Scientist: The binder covers a long helical surface in the C-terminal half of the bacterial cell division protein ZapB. What is that surface like?
Target sequence: MNNISNLVELLEEKATSLKEKVDELKSENQKLNQTIEILTKEKENLEREVLVWKEKNEAAKIANSILGSNEDKAKAKLKINSLIREIDTCIAQLSK
Starting binder, an 85-residue miniprotein: SSSSSSAAKRERIRRSAAPLSKIKPRLARAIRVLERKVEKREEEEEELDDDDEEENEELIERGEKAIERARFFLEAAEEYLEENS

Co-folded model of the target and the binder:
């Protein structure tokens, strides 16, 4: 009975199985890294979108004082008229 | 008393409630006029002396900032009116 030949064959089988598991883990690691990269990019894009929407919301609240009361409507009209006067001043300056 | 002044209060409210729809077109037109003036000044800038160029750049910058503020405000007002129409 040559147990050395059987042991070598068993060792080759275990080495092959280990190699396959290593290759599987390497492949999974690569997929996870790619997924992390994609998710990081999406997170950054969403963070930028949140900032843009926050800025639009702040501007809308300032531009539209109606959210609070009729007094805020009067303030909004005064602000718009102030903007028109500022623009008319710039027009006059640019016309000479 | 506040009840005796309700007609005056109603008139102030009516003036306050109506002008957004009237003022919006006026603001939009004023913006367009200023944009044309700024563009014309930018096109003519190369023909100016250094001193006149500096003054012209200040006027252009002031006009551009006024356009930006007014356009931003106008867009916010339009969004509100669409949501409440």
């Amino acid at each position: 009975m040559n147990n050395i030949s059987n042991l070598v064959e068993l060792l080759e089988e275990k080495a092959t199985s280990l190699k396959e598991k290593v290759d599987e883990l390497k492949s999974e690691n690569q997929k996870l890294n790619q997924t992390i990269e994609i998710l990081t990019k999406e997170k950054e894009n969403l963070e930028r979108e949140v900032l843009v929407w926050k800025e639009k919301n702040e501007a809308a609240k300032i531009a539209n004082s109606i959210l609070g009361s009729n007094e805020d409507k009067a303030k909004a009209k005064l602000k718009i008229n102030s903007l028109i006067r500022e623009i008319d001043t710039c027009i006059a300056q640019l016309s000479k | 008393s506040s009840s005796s002044s309700s007609a005056a209060k109603r008139e102030r409210i009516r003036r306050s409630a109506a002008p957004l729809s009237k003022i919006k077109p006026r603001l939009a037109r004023a913006i367009r006029v200023l944009e044309r003036k700024v563009e014309k000044r930018e096109e003519e800038e190369e023909e100016l002396d250094d001193d006149d160029e500096e003054e012209n750049e200040e006027l252009i910058e002031r006009g551009e900032k006024a356009i930006e503020r007014a356009r931003f405000f106008l867009e916010a007002a339009e969004e509100y009116l669409e949501e409440n129409s």

Colleague: It is a strip of alanines, leucines and isoleucines bordered by charged and polar residues. The binder lays two helices along it. Plausible as they seem, all structures and binding effects here are computed, not measured. Each candidate is compared with the baseline, the best design so far.

Scientist: I'm tempted to drop the binder change A70->I. Would I miss a better binder?

Colleague: No, predicted binding declines. A70, on helix 2, only grazes target L83 and I87, and isoleucine leaves no reliable pose. There may be too little room for a branched side chain.

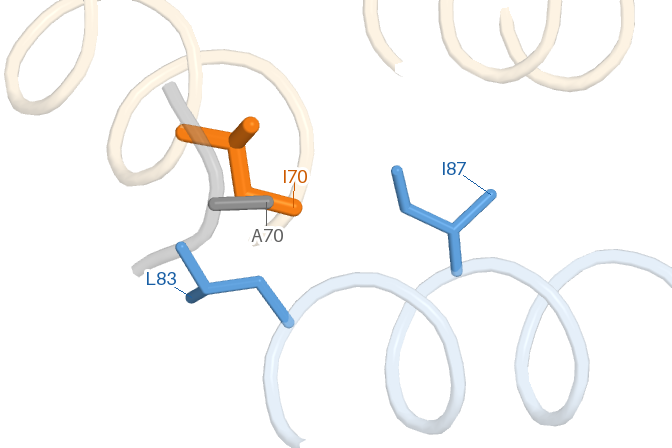
A70->I beside target L83 and I87, with the old side chain gray, the new one orange and target residues blue. In every panel, a dashed line is a polar contact in that particular model; some don't hold up in repeat predictions, and the text doesn't count them.

Scientist: Should A18->D with P19->E and R41->W be avoided?

Colleague: Yes, predicted binding drops sharply. On helix 1, A18 and P19 brush target K77, while R41 rests against target L94 and hydrogen-bonds to the backbone of Q93 and L94. The candidate has no dependable pose, so I can't apportion blame.

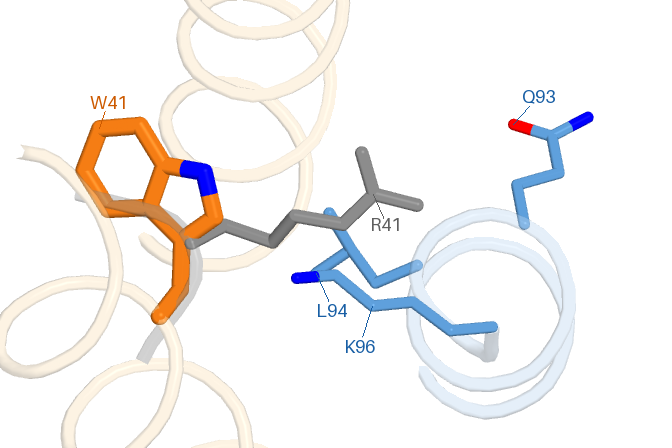
R41->W with target Q93, L94 and K96.

Scientist: Is binding preserved with V33->K, A70->G and Y80->T?

Colleague: Preserved and greatly improved in the prediction, so this becomes the baseline. K33 lies against target I91 as valine did, and G70 skims target L83. Y80, late in helix 2, leaned on target N64; the smaller threonine hydrogen-bonds to it and packs against A63 and L67. Binder R62 also gains a salt bridge to target E86. Less bulk may let helix 2 seat better, but no single change can take the credit.

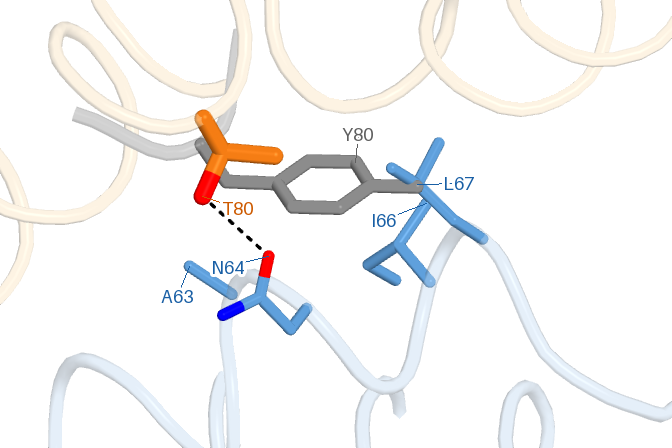
Y80->T with target A63, N64, I66 and L67.

Scientist: How would you categorise F72->I?

Colleague: Affinity-reducing, as modelled. The ring of F72, on helix 2, lies across target V52, E55 and K56. Isoleucine loses V52, and binder R62 loses its salt bridge. In this setting, the ring may span that patch better.

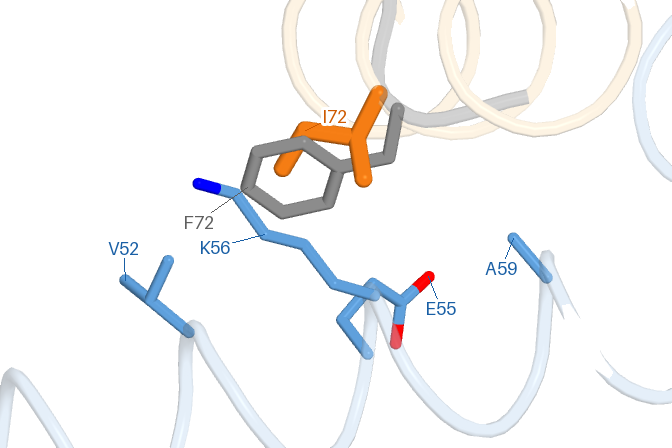
F72->I with target V52, E55, K56 and A59.

Scientist: Would skipping R26->H with F72->I cost me a better binder?

Colleague: No, expected binding declines. H26, on helix 1, contacts target I84 just as arginine did. I72 now holds target V52 and E55 but loses K56, and binder R62's salt bridge goes again. The result resembles F72->I alone.

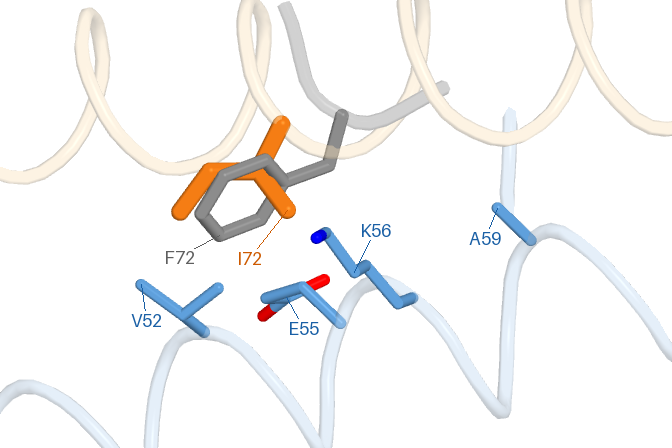
F72->I, in the candidate with R26->H, near target V52, E55 and K56.

Scientist: Should I steer clear of L20->M, R26->Y and F73->E together?

Colleague: Yes, predicted binding falls steeply, with no credible pose. Binder L20 meets target I66, R26 meets I84, and F73 nestles among target I62, A63 and I80. Placing a carboxylate in that nonpolar patch is probably costly, though it isn't tested alone.

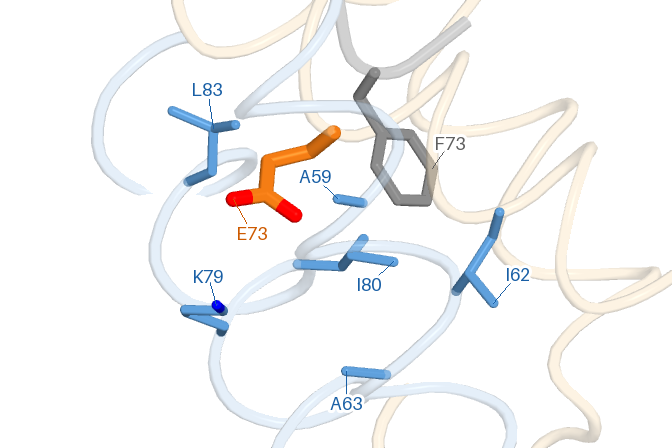
F73->E with target I62, A63, I80 and L83.

Scientist: Does binding survive R26->Y with R41->L?

Colleague: Yes, it's essentially preserved in the model, and the baseline stays. Y26 keeps the contact with target I84. L41 gives up arginine's hydrogen bond to the backbone of target L94 and hardly reaches that residue, so the bond appears dispensable here.

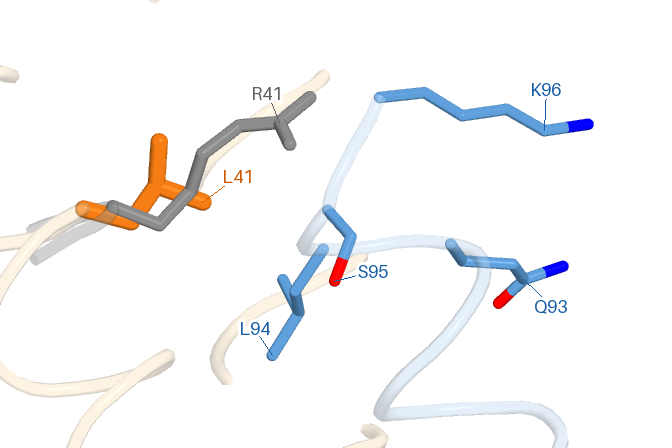
R41->L with target Q93, L94, S95 and K96.

Scientist: Where do you place L27->Y with F72->N?

Colleague: Strongly affinity-reducing, by prediction. Y27, on helix 1, presses against target L83, I84 and I87, which leucine only brushed. But the small, polar N72 keeps just target K56, and binder R62 loses E86 and C90. Extra contact in one place doesn't guarantee a better interface.

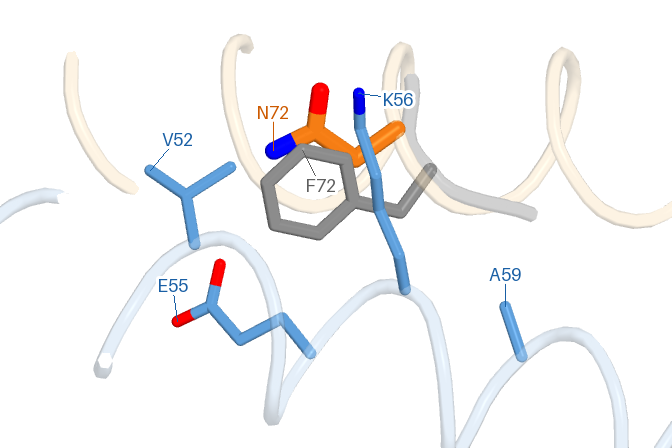
F72->N with target V52, E55, K56 and A59.

Scientist: If I leave out K37->M with A76->E, do I miss an improvement?

Colleague: No, predicted binding is far weaker, with no trustworthy pose. Binder K37 lies along target I91 and L94 and hydrogen-bonds to S95, which methionine can't mimic. Binder A76 sits against target A59 and A60, probably a tight spot for glutamate. Either could be responsible.

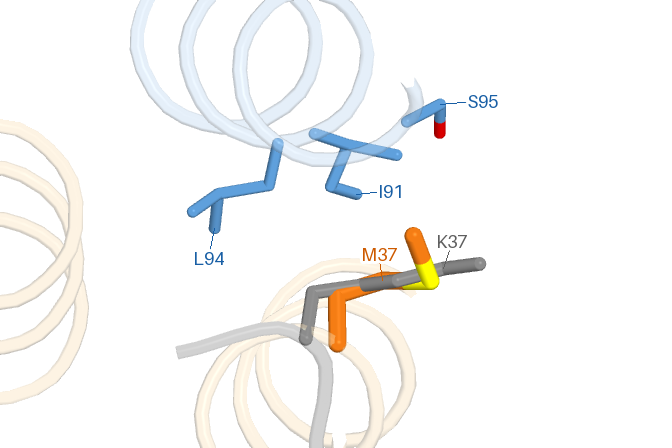
K37->M with target I91, L94 and S95.

Scientist: Should S16->D be avoided?

Colleague: No, it boosts predicted binding and joins the baseline. S16, early in helix 1, touched target L67. Aspartate forms a salt bridge with target K73, and binder R69 gains one with target E55. Pairing an acid with that lysine probably explains the gain.

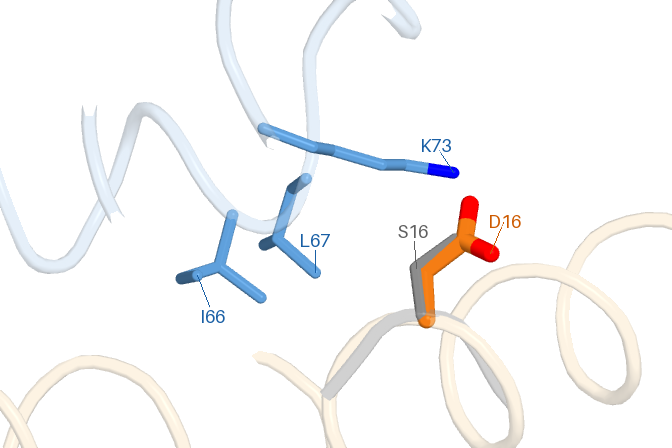
S16->D with target I66, L67 and K73.

Scientist: On this baseline, is binding preserved with F72->I?

Colleague: No, it's greatly reduced in the prediction. I72 keeps target V52 and E55 but loses K56. The binder shifts, and both D16 and R62 lose their salt bridges, so the effect seems to spread well beyond the changed position.

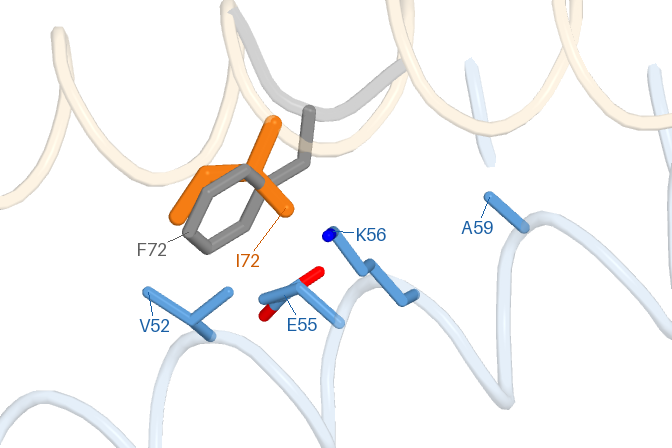
F72->I, on the D16 baseline, near target V52, E55 and K56.

Scientist: Categorise L34->F with A76->I and A77->E.

Colleague: Strongly affinity-reducing, as computed. F34 keeps leucine's partners, target I87, C90 and I91. I76 trades target A60 for K56, and E77 grazes target I66 instead of A63. The pose moves, costing binder D16 its salt bridge and K37 and R62 their hydrogen bonds. Added bulk may be prying the helices off their seat.

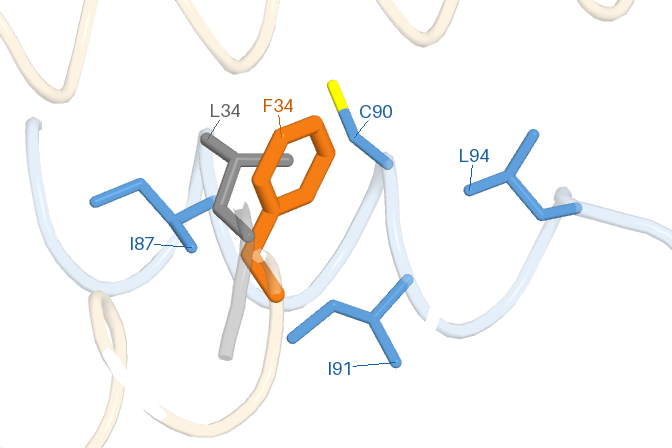
L34->F with target I87, C90, I91 and L94.

Scientist: I'm tempted to drop L27->I with F72->I. Would that be a loss?

Colleague: No, modelled binding declines. I27 settles against target I84, which leucine only skimmed, and I72 retains all three of the ring's partners. Further along, binder T80 loses its hydrogen bond to target N64 and its contact with L67. The local contacts don't explain the decline.

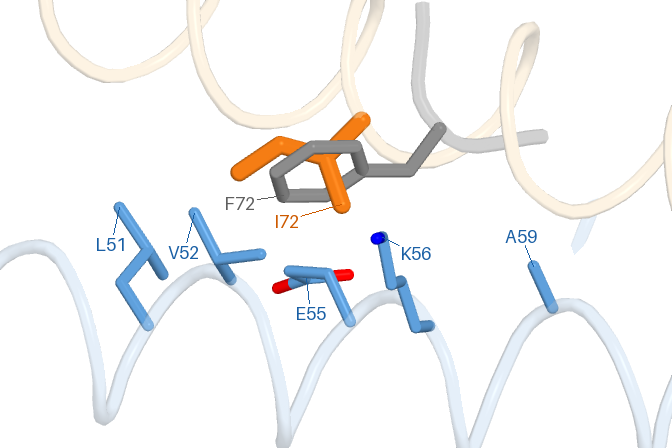
F72->I, in the candidate with L27->I, near target V52, E55 and K56.

Scientist: Is V38->Y one to avoid?

Colleague: Yes, predicted binding drops. V38, on helix 1, scarcely reaches target L94. Tyrosine packs against it, but binder K37 loses that same contact and D16 loses its salt bridge. The ring may be displacing a useful neighbour.

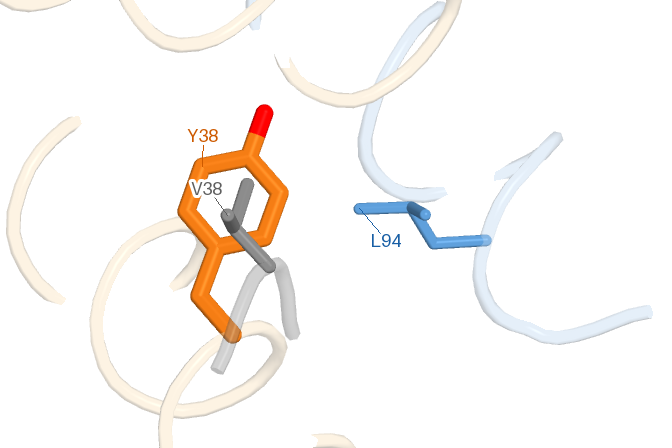
V38->Y with target L94.

Scientist: Does binding hold with R26->M, L59->F and F73->R?

Colleague: No, the prediction is far worse and gives no reliable pose. Binder R26 brushes target I84, L59 rests against Q93, and F73 contacts target I62, A63, I80 and L83. Either charge at binder position 73 now accompanies a lost pose, suggesting a need for nonpolar bulk, though other changes cloud both cases.

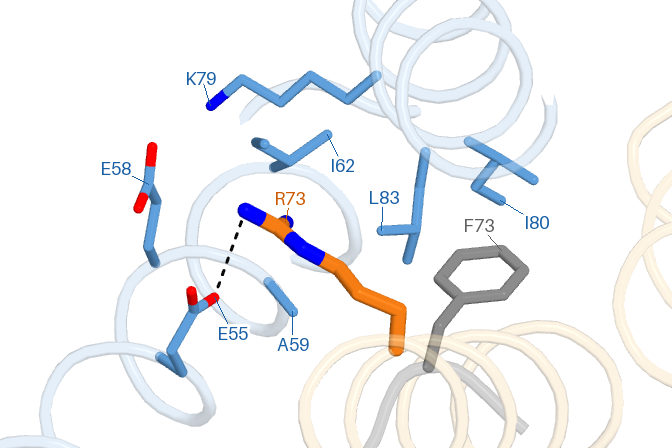
F73->R with target A59, I62, K79, I80 and L83.

Scientist: Which category fits P19->E with L27->I?

Colleague: Affinity-enhancing in the prediction, and both enter the baseline. P19 had no lasting target contact, whereas glutamate forms a salt bridge with target K77. I27 turns leucine's glancing contacts into packing against target I84. Removing a helical proline may also help, but the contributions aren't separated.

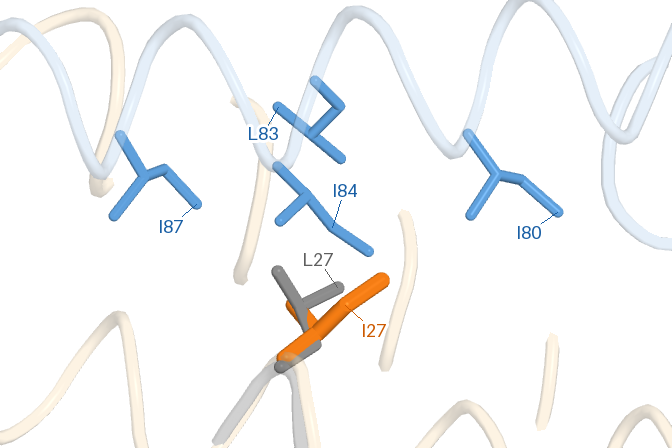
L27->I with target I80, L83, I84 and I87.

Scientist: Would dropping A30->L mean missing a better binder?

Colleague: No, it's expected to bind about the same, so it isn't kept. A30, on helix 1, grazes target I87 and I91, while leucine reaches I84. Binder I27 already covers that residue, which may be why it adds little.

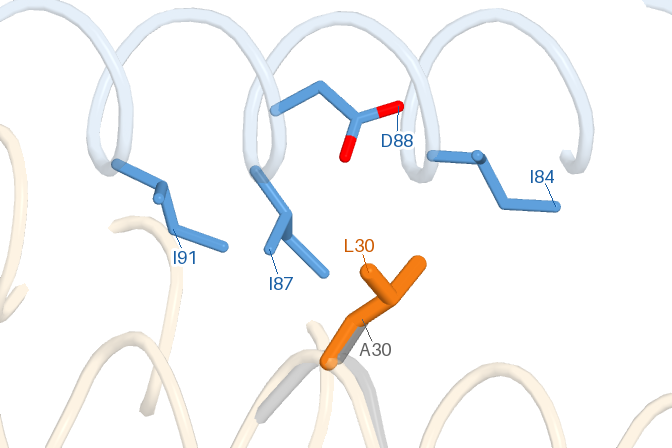
A30->L with target I84, I87, D88 and I91.

Scientist: Should S3->E with F72->I be avoided?

Colleague: Not necessarily; it's predicted to be neutral, and the baseline stands. Binder position 3, in the N-terminal loop, makes no lasting target contact either way. I72 loses target V52 but keeps E55 and K56. The ring's value apparently depends on context, and these contacts don't show why.

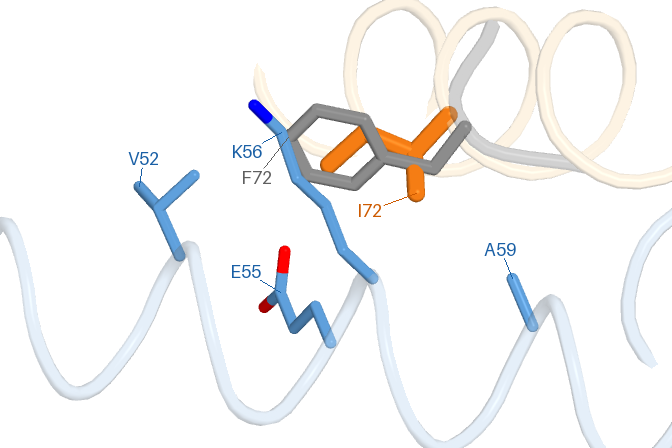
F72->I, in the candidate with S3->E, near target V52, E55 and K56.

Scientist: Is binding preserved with R62->F?

Colleague: Yes, essentially, as modelled, so the baseline is unchanged. Phenylalanine keeps the contact with target C90 but gives up arginine's salt bridge to E86 and hydrogen bond to Q93. Binder R69, on the same helix, takes over the pairing with target E86, which may compensate.

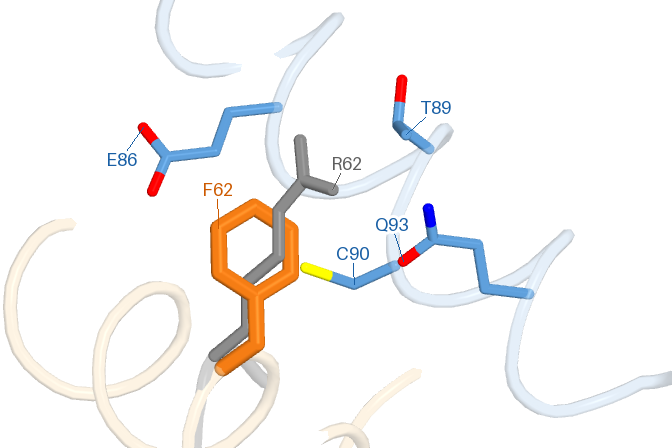
R62->F with target E86, T89, C90 and Q93.

Scientist: Which design comes out best overall?

Colleague: The one carrying S16->D, P19->E, L27->I, V33->K, A70->G and Y80->T. It is predicted to bind far better than the start, with a confidently modelled interface.
Final sequence: SSSSSSAAKRERIRRDAAELSKIKPRIARAIRKLERKVEKREEEEEELDDDDEEENEELIERGEKAIERGRFFLEAAEETLEENS

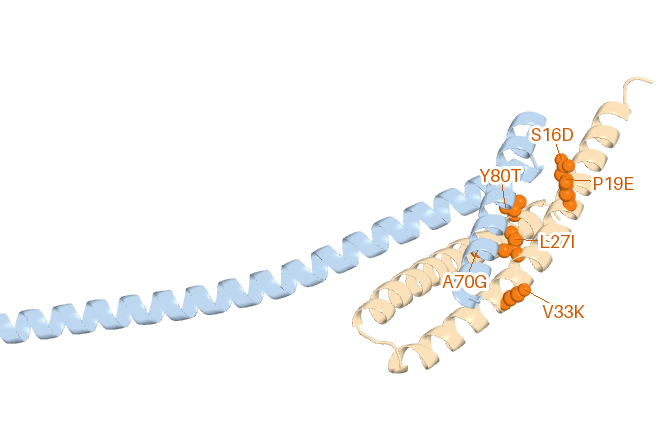
The whole final complex, with the target pale blue, the binder pale orange and side chains that differ from the start as orange spheres.

Scientist: So what does this target want from a binder?

Colleague: The predictions favor nonpolar side chains along the strip, with polar partners at its edges. On helix 1, L20, I23, I27 and L34 cover target I66, I80, I84, I87, C90 and I91, while the long lysines K33 and K37 lie over target I91. Acids at binder positions 16 and 19 pair with target K73 and K77, with the clearest evidence for D16.

On helix 2, the models favor F73 in the patch around target I62 and I80, small residues at 70 and 76, and threonine at 80 to hydrogen-bond with target N64. Phenylalanine is the safer choice at 72, since isoleucine usually lowers predicted binding and never raises it. Binder positions 26, 30, 41 and 62 tolerate some substitution.

They disfavor isoleucine at binder position 70 and tyrosine at 38. Charge at 73 and larger residues at 76 also look risky, though those appear only alongside other changes.